Client: One lysine stands out on this target, Cmr5 from Pyrococcus furiosus, a subunit of a CRISPR type III-B complex: it sits as a positive charge beside an otherwise greasy helical patch. What does a nanobody need in order to use that site? These are the two chains.

Target: MEIDKGLAKFGDSLINFLYSLALTEFLGKPTGDRVPNASLAIALDLTGLSKNLRRVDKHAKGDYAEALIAKAWLMGLISEREAVEIIKKNLTPEVLDFSKKKEAIGRALAPLLVIISERLTSSQV
Starting nanobody: QVQLQESGGGLVQAGGSLRVSCAASGRSLDGFLSAWFRQAPGKEREFLAAMDFVGLMEYGDSVRGRFTISRDYAKNSVDLQLDGLRPEDTAVYYCAAARRFYFGTSPEDYDYWGQGTQVTVSS

Here is the predicted structure of the unmutated complex.
Amino acid sequence: MEIDKGLAKFGDSLINFLYSLALTEFLGKPTGDRVPNASLAIALDLTGLSKNLRRVDKHAKGDYAEALIAKAWLMGLISEREAVEIIKKNLTPEVLDFSKKKEAIGRALAPLLVIISERLTSSQV
Amino acid sequence: QVQLQESGGGLVQAGGSLRVSCAASGRSLDGFLSAWFRQAPGKEREFLAAMDFVGLMEYGDSVRGRFTISRDYAKNSVDLQLDGLRPEDTAVYYCAAARRFYFGTSPEDYDYWGQGTQVTVSS
């Protein structure tokens, strides 16, 4: 039932920073934005990582994604710079379109979640 | 390599409670999916509960609502609180771990096992 709330809250702060930095570099000017919780849930669904979560609501899916990102970073499995590069590589102008924003951000974050999940399950040094 | 050691088993009256603990050494459980199983005489190992990398928990249907899995980070352990115990809960309780993302309910899904701790529930 319960995800580590501290991990999810730290992950929330972390992903908003990483996304804003990626967005700033993508646009070539200082730009801050928050990642909607729904975008994290969409990202998780796109990767297939949500199959363990069929009994939890959409908000809990977003929290789970935040917790995964935080766990990977705390374990040293991904750096800030690498995460920013992955997100930036997958950004499109649709992240600025109100009607398409949530899905576009989700698509940009999904590759990060894939890499994180692979590293969490394959590296135990 | 991780080594797992269960403790906390014993004899308890029906309706009672016990807490079994699985201490890990060699490595932190942070990178492992952790689970509890039990095996009664003449039966196959039965899935009881699991906890993943970020604390998401799953329970077997027979124990949902009575047993609670938890993590003790200071002791590097995964614990199972056994409440409302019945004679049919008598079994050897086993701790298991794996480096995998998805919950597995079969013993084959886990790579590391403890030696087990006996829980006996008298009527």

Consultant: The lysine is the target's Lys71. Nearby are the target's Leu7, Tyr64, Ala67 and Leu68, with its N-terminal residues on one side and Leu120 and Thr121 on another. In the starting complex, the binder's Asp30 in CDR1 forms a salt bridge with Lys71, Val54 in CDR2 sits in the greasy patch, and Phe101 in CDR3 covers Leu49, Tyr64, Leu68 and Thr121. All of this, structures and rankings alike, comes from a prediction model and may not match real binding.

Client: Take a design with three substitutions: Gly31→Arg in CDR1, plus Val54→Phe and Leu56→Phe in CDR2. Gly31 only grazes the target's Met75 and Leu120. Val54 packs against Leu7, Tyr64, Ala67 and Leu68 and shares a backbone hydrogen bond with Asp4, while Leu56 rests on Leu53 and Tyr64. What happens?

Consultant: It ranks far worse, so the parent sequence is still the starting one. The model no longer settles on a confident placement, so there are no new contacts to interpret. Three larger side chains may be hard to fit together here, but nothing shows which one matters most.

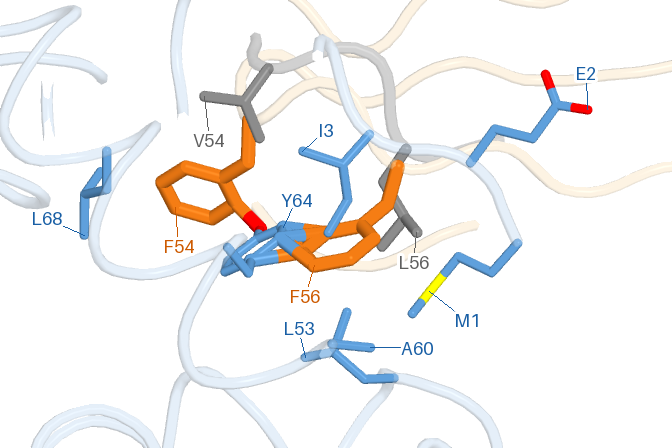
Close-up of Val54→Phe and Leu56→Phe, with old side chains in gray, new ones in orange and target residues, including Tyr64 and Leu68, in blue. Throughout, dashed lines are the polar contacts of just the one model drawn; the text goes by what most predictions agree on, which may be fewer bonds.

Client: Next, Phe32→Tyr in CDR1, Glu58→Asp in CDR2 and Arg99→Gly in CDR3. Phe32 has no steady contact, Glu58 forms a salt bridge with the target's Arg55, and Arg99 brushes residues 121 to 124.

Consultant: No real change in rank, and the parent sequence stays. Tyr32 now packs on Gln124, but Asp58 touches Met1 instead of pairing with Arg55. Gly99 still grazes Thr121 and Gln124. Gains and losses may simply offset each other.

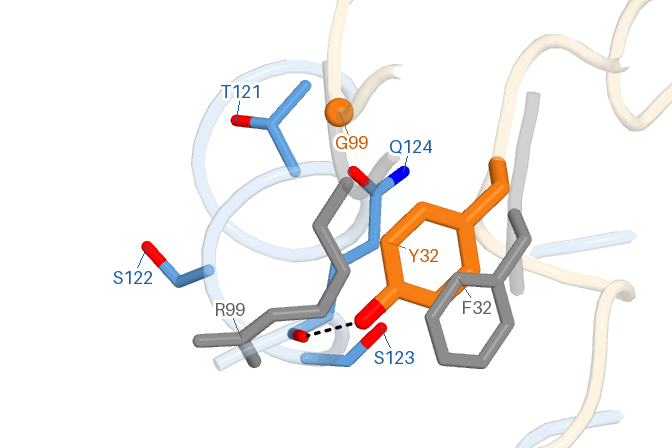
Close-up of Arg99→Gly and Phe32→Tyr beside the target's Thr121, Ser122, Ser123 and Gln124.

Client: What about two CDR1 substitutions, Gly31→Thr and Phe32→His? Glycine has only its light touch on Met75 and Leu120, and Phe32 has nothing steady.

Consultant: This design ranks level with the parent sequence, which is kept. Thr31 grazes Met75 and Val125, and His32 finds no steady partner. With so little contact before or after, a flat result is unsurprising.

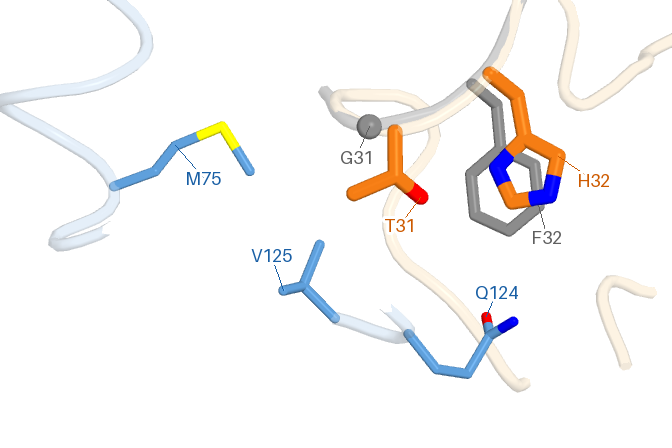
Close-up of Gly31→Thr and Phe32→His near the target's Met75, Gln124 and Val125.

Client: Now CDR3: Arg100→Lys with Tyr102→Asp. Arg100 skims Thr121, and Tyr102 packs on the target's Asn52.

Consultant: That pair ranks better and becomes the parent sequence. Lys100 still only skims Thr121. Asp102 keeps its packing on Asn52 and adds a hydrogen bond to it, while the unchanged Phe101 also reaches Leu120. A small polar side chain plausibly suits a polar asparagine, though the two substitutions are not tested apart.

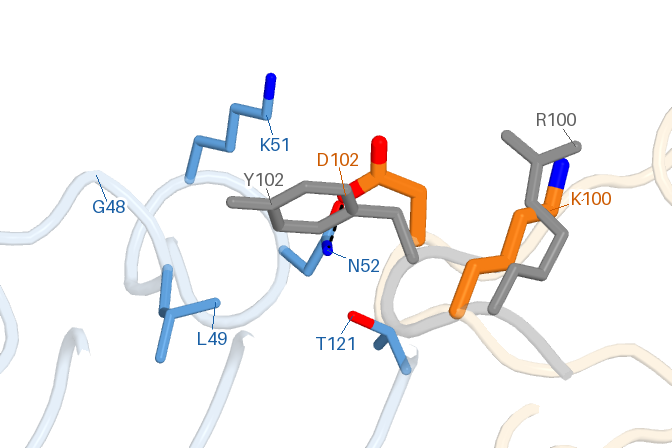
Close-up of Tyr102→Asp and Arg100→Lys around the target's Asn52 and Thr121.

Client: On that background, try Asp30→Ser in CDR1 and Phe53→Val in CDR2. Asp30 holds the salt bridge with Lys71 and packs on Met75; Phe53 packs on Leu120 and Thr121.

Consultant: It ranks lower, and neither substitution is kept. Ser30 still packs on Met75 but has no charge to offer Lys71, and the binder's own Arg71 now sits near that lysine, like charge facing like. Val53 only grazes Lys71, and the backbone bond between Val54 and Asp4 disappears. Losing the negative charge probably hurts, but this design alone cannot separate it from the change at 53.

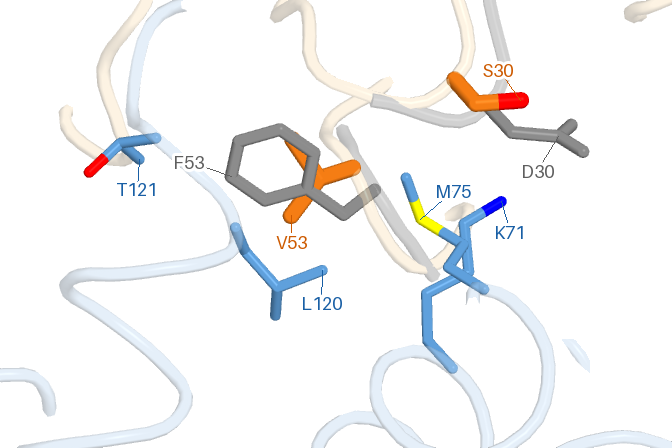
Close-up of Asp30→Ser and Phe53→Val near the target's Lys71, Met75, Leu120 and Thr121.

Client: Then Phe53→Val again, this time with Met57→Thr in CDR2 and Phe101→Leu in CDR3. Met57 barely meets Glu2, and Phe101 now covers Leu49, Leu68, Ser117, Leu120 and Thr121.

Consultant: This one ranks higher, and all three substitutions carry forward. Val53 lightly touches Leu7, Leu68 and Lys71, Thr57 touches nothing steadily, and Leu101 keeps Ser117, Leu120 and Thr121. Asp102 loses its contacts with Asn52. The listed contacts shrink overall, so they don't explain the gain; smaller greasy side chains may simply fit more easily.

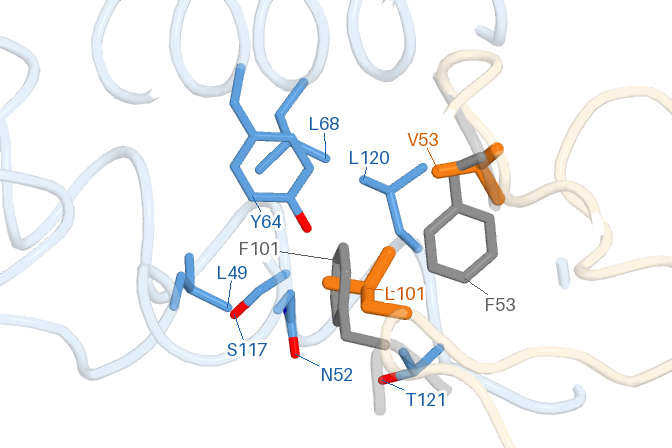
Close-up of Phe101→Leu and Phe53→Val against target residues including Leu68, Leu120 and Thr121.

Client: Consider Arg27→Asn in CDR1 with Leu56→Ile in CDR2. The arginine side chain hydrogen-bonds to the backbone of Val125, and Leu56 packs on Glu2, Ile3 and Tyr64.

Consultant: The ranking hardly moves, so the parent sequence stands. Asn27 loses the contact with Val125, while Ile56 packs on Met1, Ile3 and Tyr64. Isoleucine is as greasy as leucine and about the same size, which may be why the swap is tolerated.

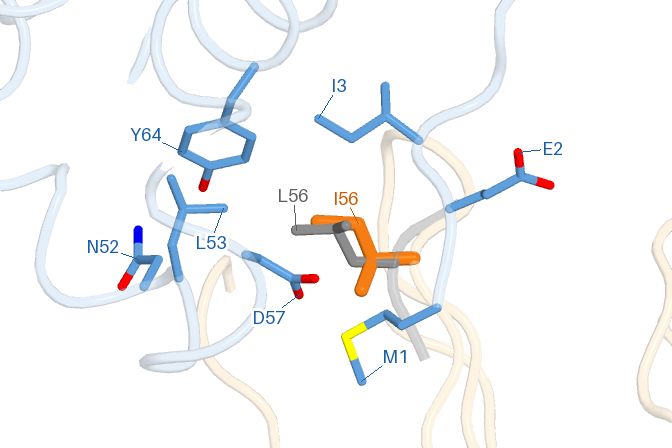
Close-up of Leu56→Ile beside target residues including Met1, Ile3 and Tyr64.

Client: Two more conservative swaps: Val54→Ile and Leu101→Val. Val54 still has its greasy pocket and its backbone bond to Asp4; Leu101 packs on Ser117, Leu120 and Thr121.

Consultant: The design ranks far worse and is dropped. The predicted placement becomes unreliable, so no contacts can be compared. One side chain grows slightly and the other shrinks, and either change could upset the fit.

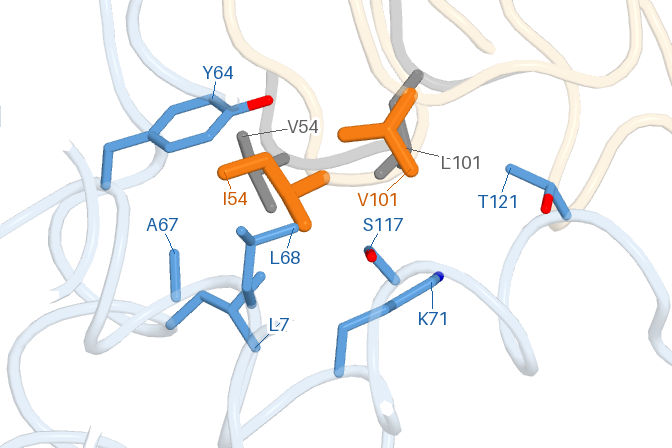
Close-up of Val54→Ile and Leu101→Val near target residues including Tyr64, Leu68 and Thr121.

Client: Back to position 31, with Gly31→Glu, plus Gly104→Pro in CDR3. Gly31 grazes Met75 and Leu120; Gly104 touches nothing steadily.

Consultant: It ranks far better, and both substitutions join the parent sequence. Glu31 packs on Met75, while Pro104 still has no steady contact. Elsewhere, Asp30 adds a backbone hydrogen bond to Lys71, Val53 packs on that lysine, and the framework's Tyr73 hydrogen-bonds to Asp4. A negative charge may suit the surroundings of Lys71, although no direct pairing with Glu31 appears, and the share owed to Pro104 is unknown.

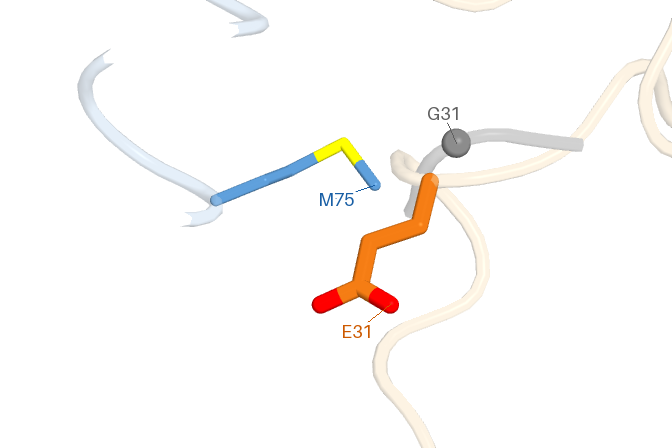
Close-up of Gly31→Glu beside the target's Met75.

Client: Now Arg27→Ile and Leu101→Gln. Arg27 only brushes Val125. Leu101 packs on Ser117 and Thr121, and its backbone bonds to Asn52.

Consultant: That ranks far worse, and the parent sequence is unchanged. Ile27 has no steady contact. Gln101 keeps the backbone bond but packs on Leu120 instead. A polar side chain probably pays a price in this largely greasy spot.

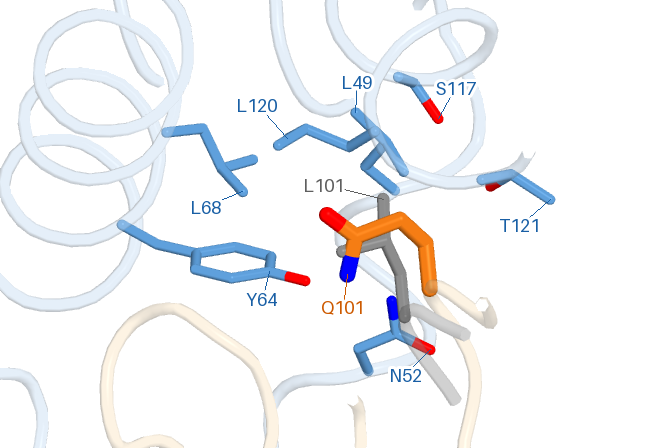
Close-up of Leu101→Gln near target residues including Asn52, Ser117, Leu120 and Thr121.

Client: In CDR2, Gly55→Phe with Thr57→Val? Gly55 skims Glu2, and Thr57 skims Met1.

Consultant: This pair ranks worse and is not kept. Phe55 packs on Asp4, and Val57 still skims Met1. Meanwhile Asp30 loses its salt bridge with Lys71, and Val54 loses its backbone bond to Asp4. The bulk of Phe55 may disturb its neighbors.

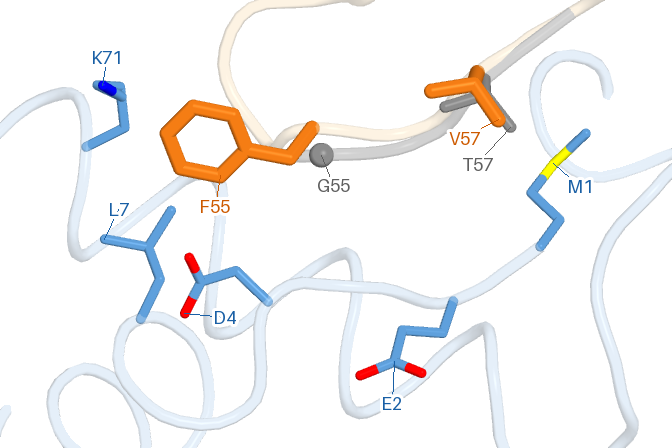
Close-up of Gly55→Phe and Thr57→Val near the target's Met1, Glu2, Asp4, Leu7 and Lys71.

Client: A wider set: Arg27→Leu, Val53→Ile and, in CDR3, Phe103→Trp. Arg27 and Phe103 only graze Val125 and Asn52 respectively, while Val53 packs on Lys71.

Consultant: Again the rank is lower, and the parent sequence holds. Leu27 still grazes Val125. Ile53 packs on Lys71 and Leu120 and gains a backbone bond to Lys71, and the Trp103 side chain bonds to the backbone of Asn52. Val54, however, stops packing on Leu68. The contacts mostly grow, so they don't account for the drop.

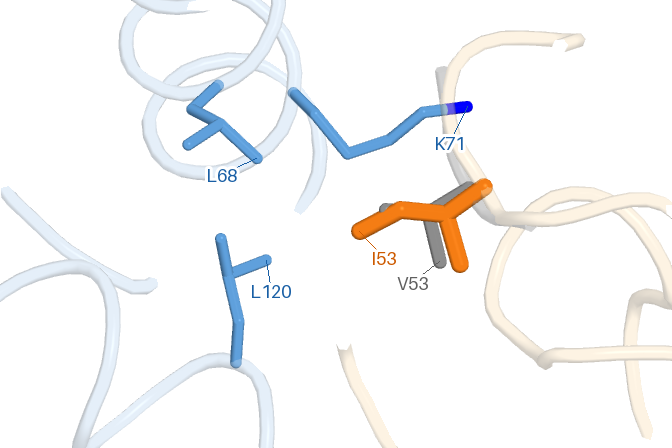
Close-up of Val53→Ile beside the target's Leu68, Lys71 and Leu120.

Client: Ser34→Thr in CDR1, with Val53→Phe and Val54→Phe? Ser34 has no steady contact, Val53 packs on Lys71, and Val54 fills the greasy pocket.

Consultant: It ranks worse, so nothing carries over. Thr34 still touches nothing steadily. Phe53 packs on Lys71 and Leu120, and Phe54 keeps all of valine's contacts and adds Lys71. More contact does not mean a better ranking here; two bulky rings side by side may carry a cost the contacts don't show.

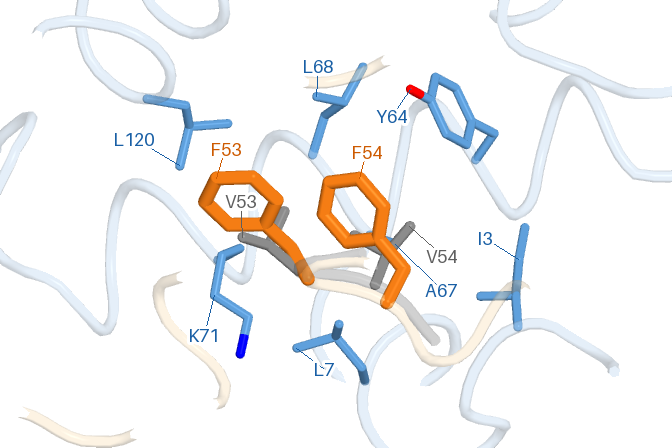
Close-up of Val54→Phe and Val53→Phe near target residues including Leu7, Tyr64, Leu68 and Lys71.

Client: What if Glu31→Ile is combined with Gly55→His? Glu31 packs on Met75, and Gly55 skims Glu2.

Consultant: The design ranks far worse and is set aside. Ile31 still packs on Met75, and His55 packs on Asp4. Since the packing at 31 survives, the lost negative charge is a plausible cause, but His55 could share the blame.

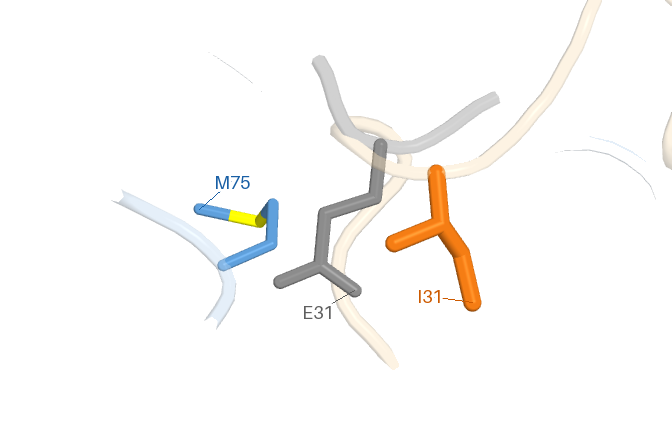
Close-up of Glu31→Ile beside the target's Met75.

Client: Glu58→Asp returns, now with Leu101→Asp. Glu58 forms a salt bridge with Arg54, and Leu101 has its packing on Ser117 and Thr121 and its backbone bond to Asn52.

Consultant: Far worse in rank, and rejected. Asp58, one carbon shorter, has no steady contact. Asp101 keeps the backbone bond, packs on Leu49 and Thr121, and hydrogen-bonds to Ser117. A charge among greasy residues is probably unfavorable despite that new bond.

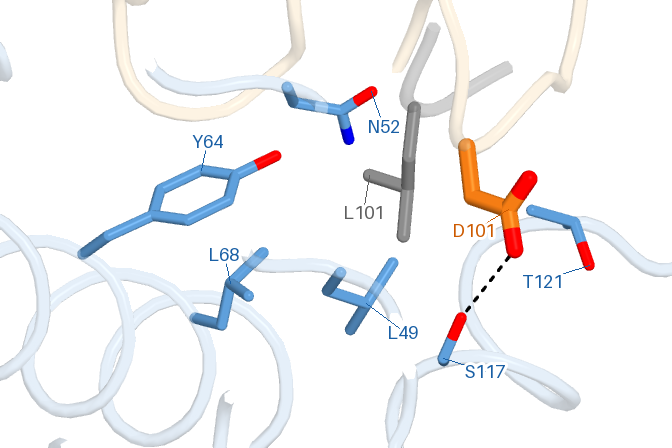
Close-up of Leu101→Asp near target residues including Leu49, Asn52, Ser117 and Thr121.

Client: And Asp30→Asn with Leu101→Pro? Asp30 has both its salt bridge and its backbone bond to Lys71; Leu101 is as before.

Consultant: This also ranks far worse, leaving the parent sequence as it was. Asn30 merely grazes Lys71, and Pro101 keeps the backbone bond and Thr121 but loses Ser117. The missing charge at 30 and the smaller side chain at 101 are both plausible causes.

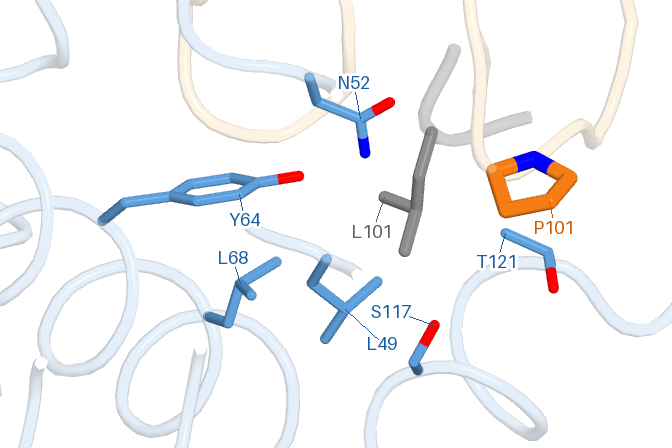
Close-up of Leu101→Pro near target residues including Asn52, Ser117 and Thr121.

Client: Which sequence comes out on top overall?

Consultant: The parent sequence that gained Glu31 and Pro104. It also carries Val53, Thr57, Lys100, Leu101 and Asp102, and it ranks far better than the start, with a confidently predicted interface.

Best design: QVQLQESGGGLVQAGGSLRVSCAASGRSLDEFLSAWFRQAPGKEREFLAAMDVVGLTEYGDSVRGRFTISRDYAKNSVDLQLDGLRPEDTAVYYCAAARKLDFPTSPEDYDYWGQGTQVTVSS

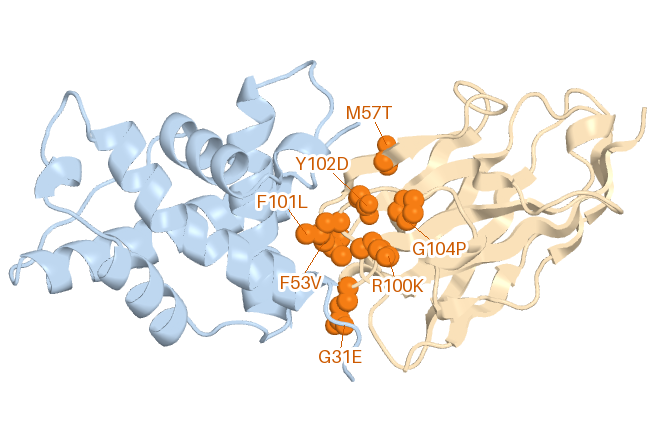
The whole final complex, with the target in pale blue, the binder in pale orange and side chains that differ from the start as orange spheres.

Client: So what does this target want from a binder?

Consultant: The predictions favor negative charge in CDR1. Asp30 answers Lys71, and both designs that remove its charge rank lower. At 31, glutamate appears in the largest gain, threonine changes little, and the designs with arginine or isoleucine fall far behind.

In CDR2, they favor valine at 54 against Leu7, Tyr64, Ala67 and Leu68; every design with isoleucine or phenylalanine there ranks lower. Valine also looks suitable at 53, since isoleucine and a return to phenylalanine both come in lower-ranked designs. Position 56 wants a greasy side chain, leucine or isoleucine, and 55 is best left as glycine. Glutamate at 58 can reach Arg54, but the evidence is mixed: aspartate appears once with no change and once in a far worse design.

In CDR3, leucine at 101 is the clearest preference: designs with valine, glutamine, aspartate or proline there all rank far worse. Even so, every design combines substitutions, so these are leanings rather than isolated effects. What to avoid is extra bulk around 53 to 55, lost negative charge near Lys71, and polar or charged side chains at 101. Counting contacts alone is a poor guide.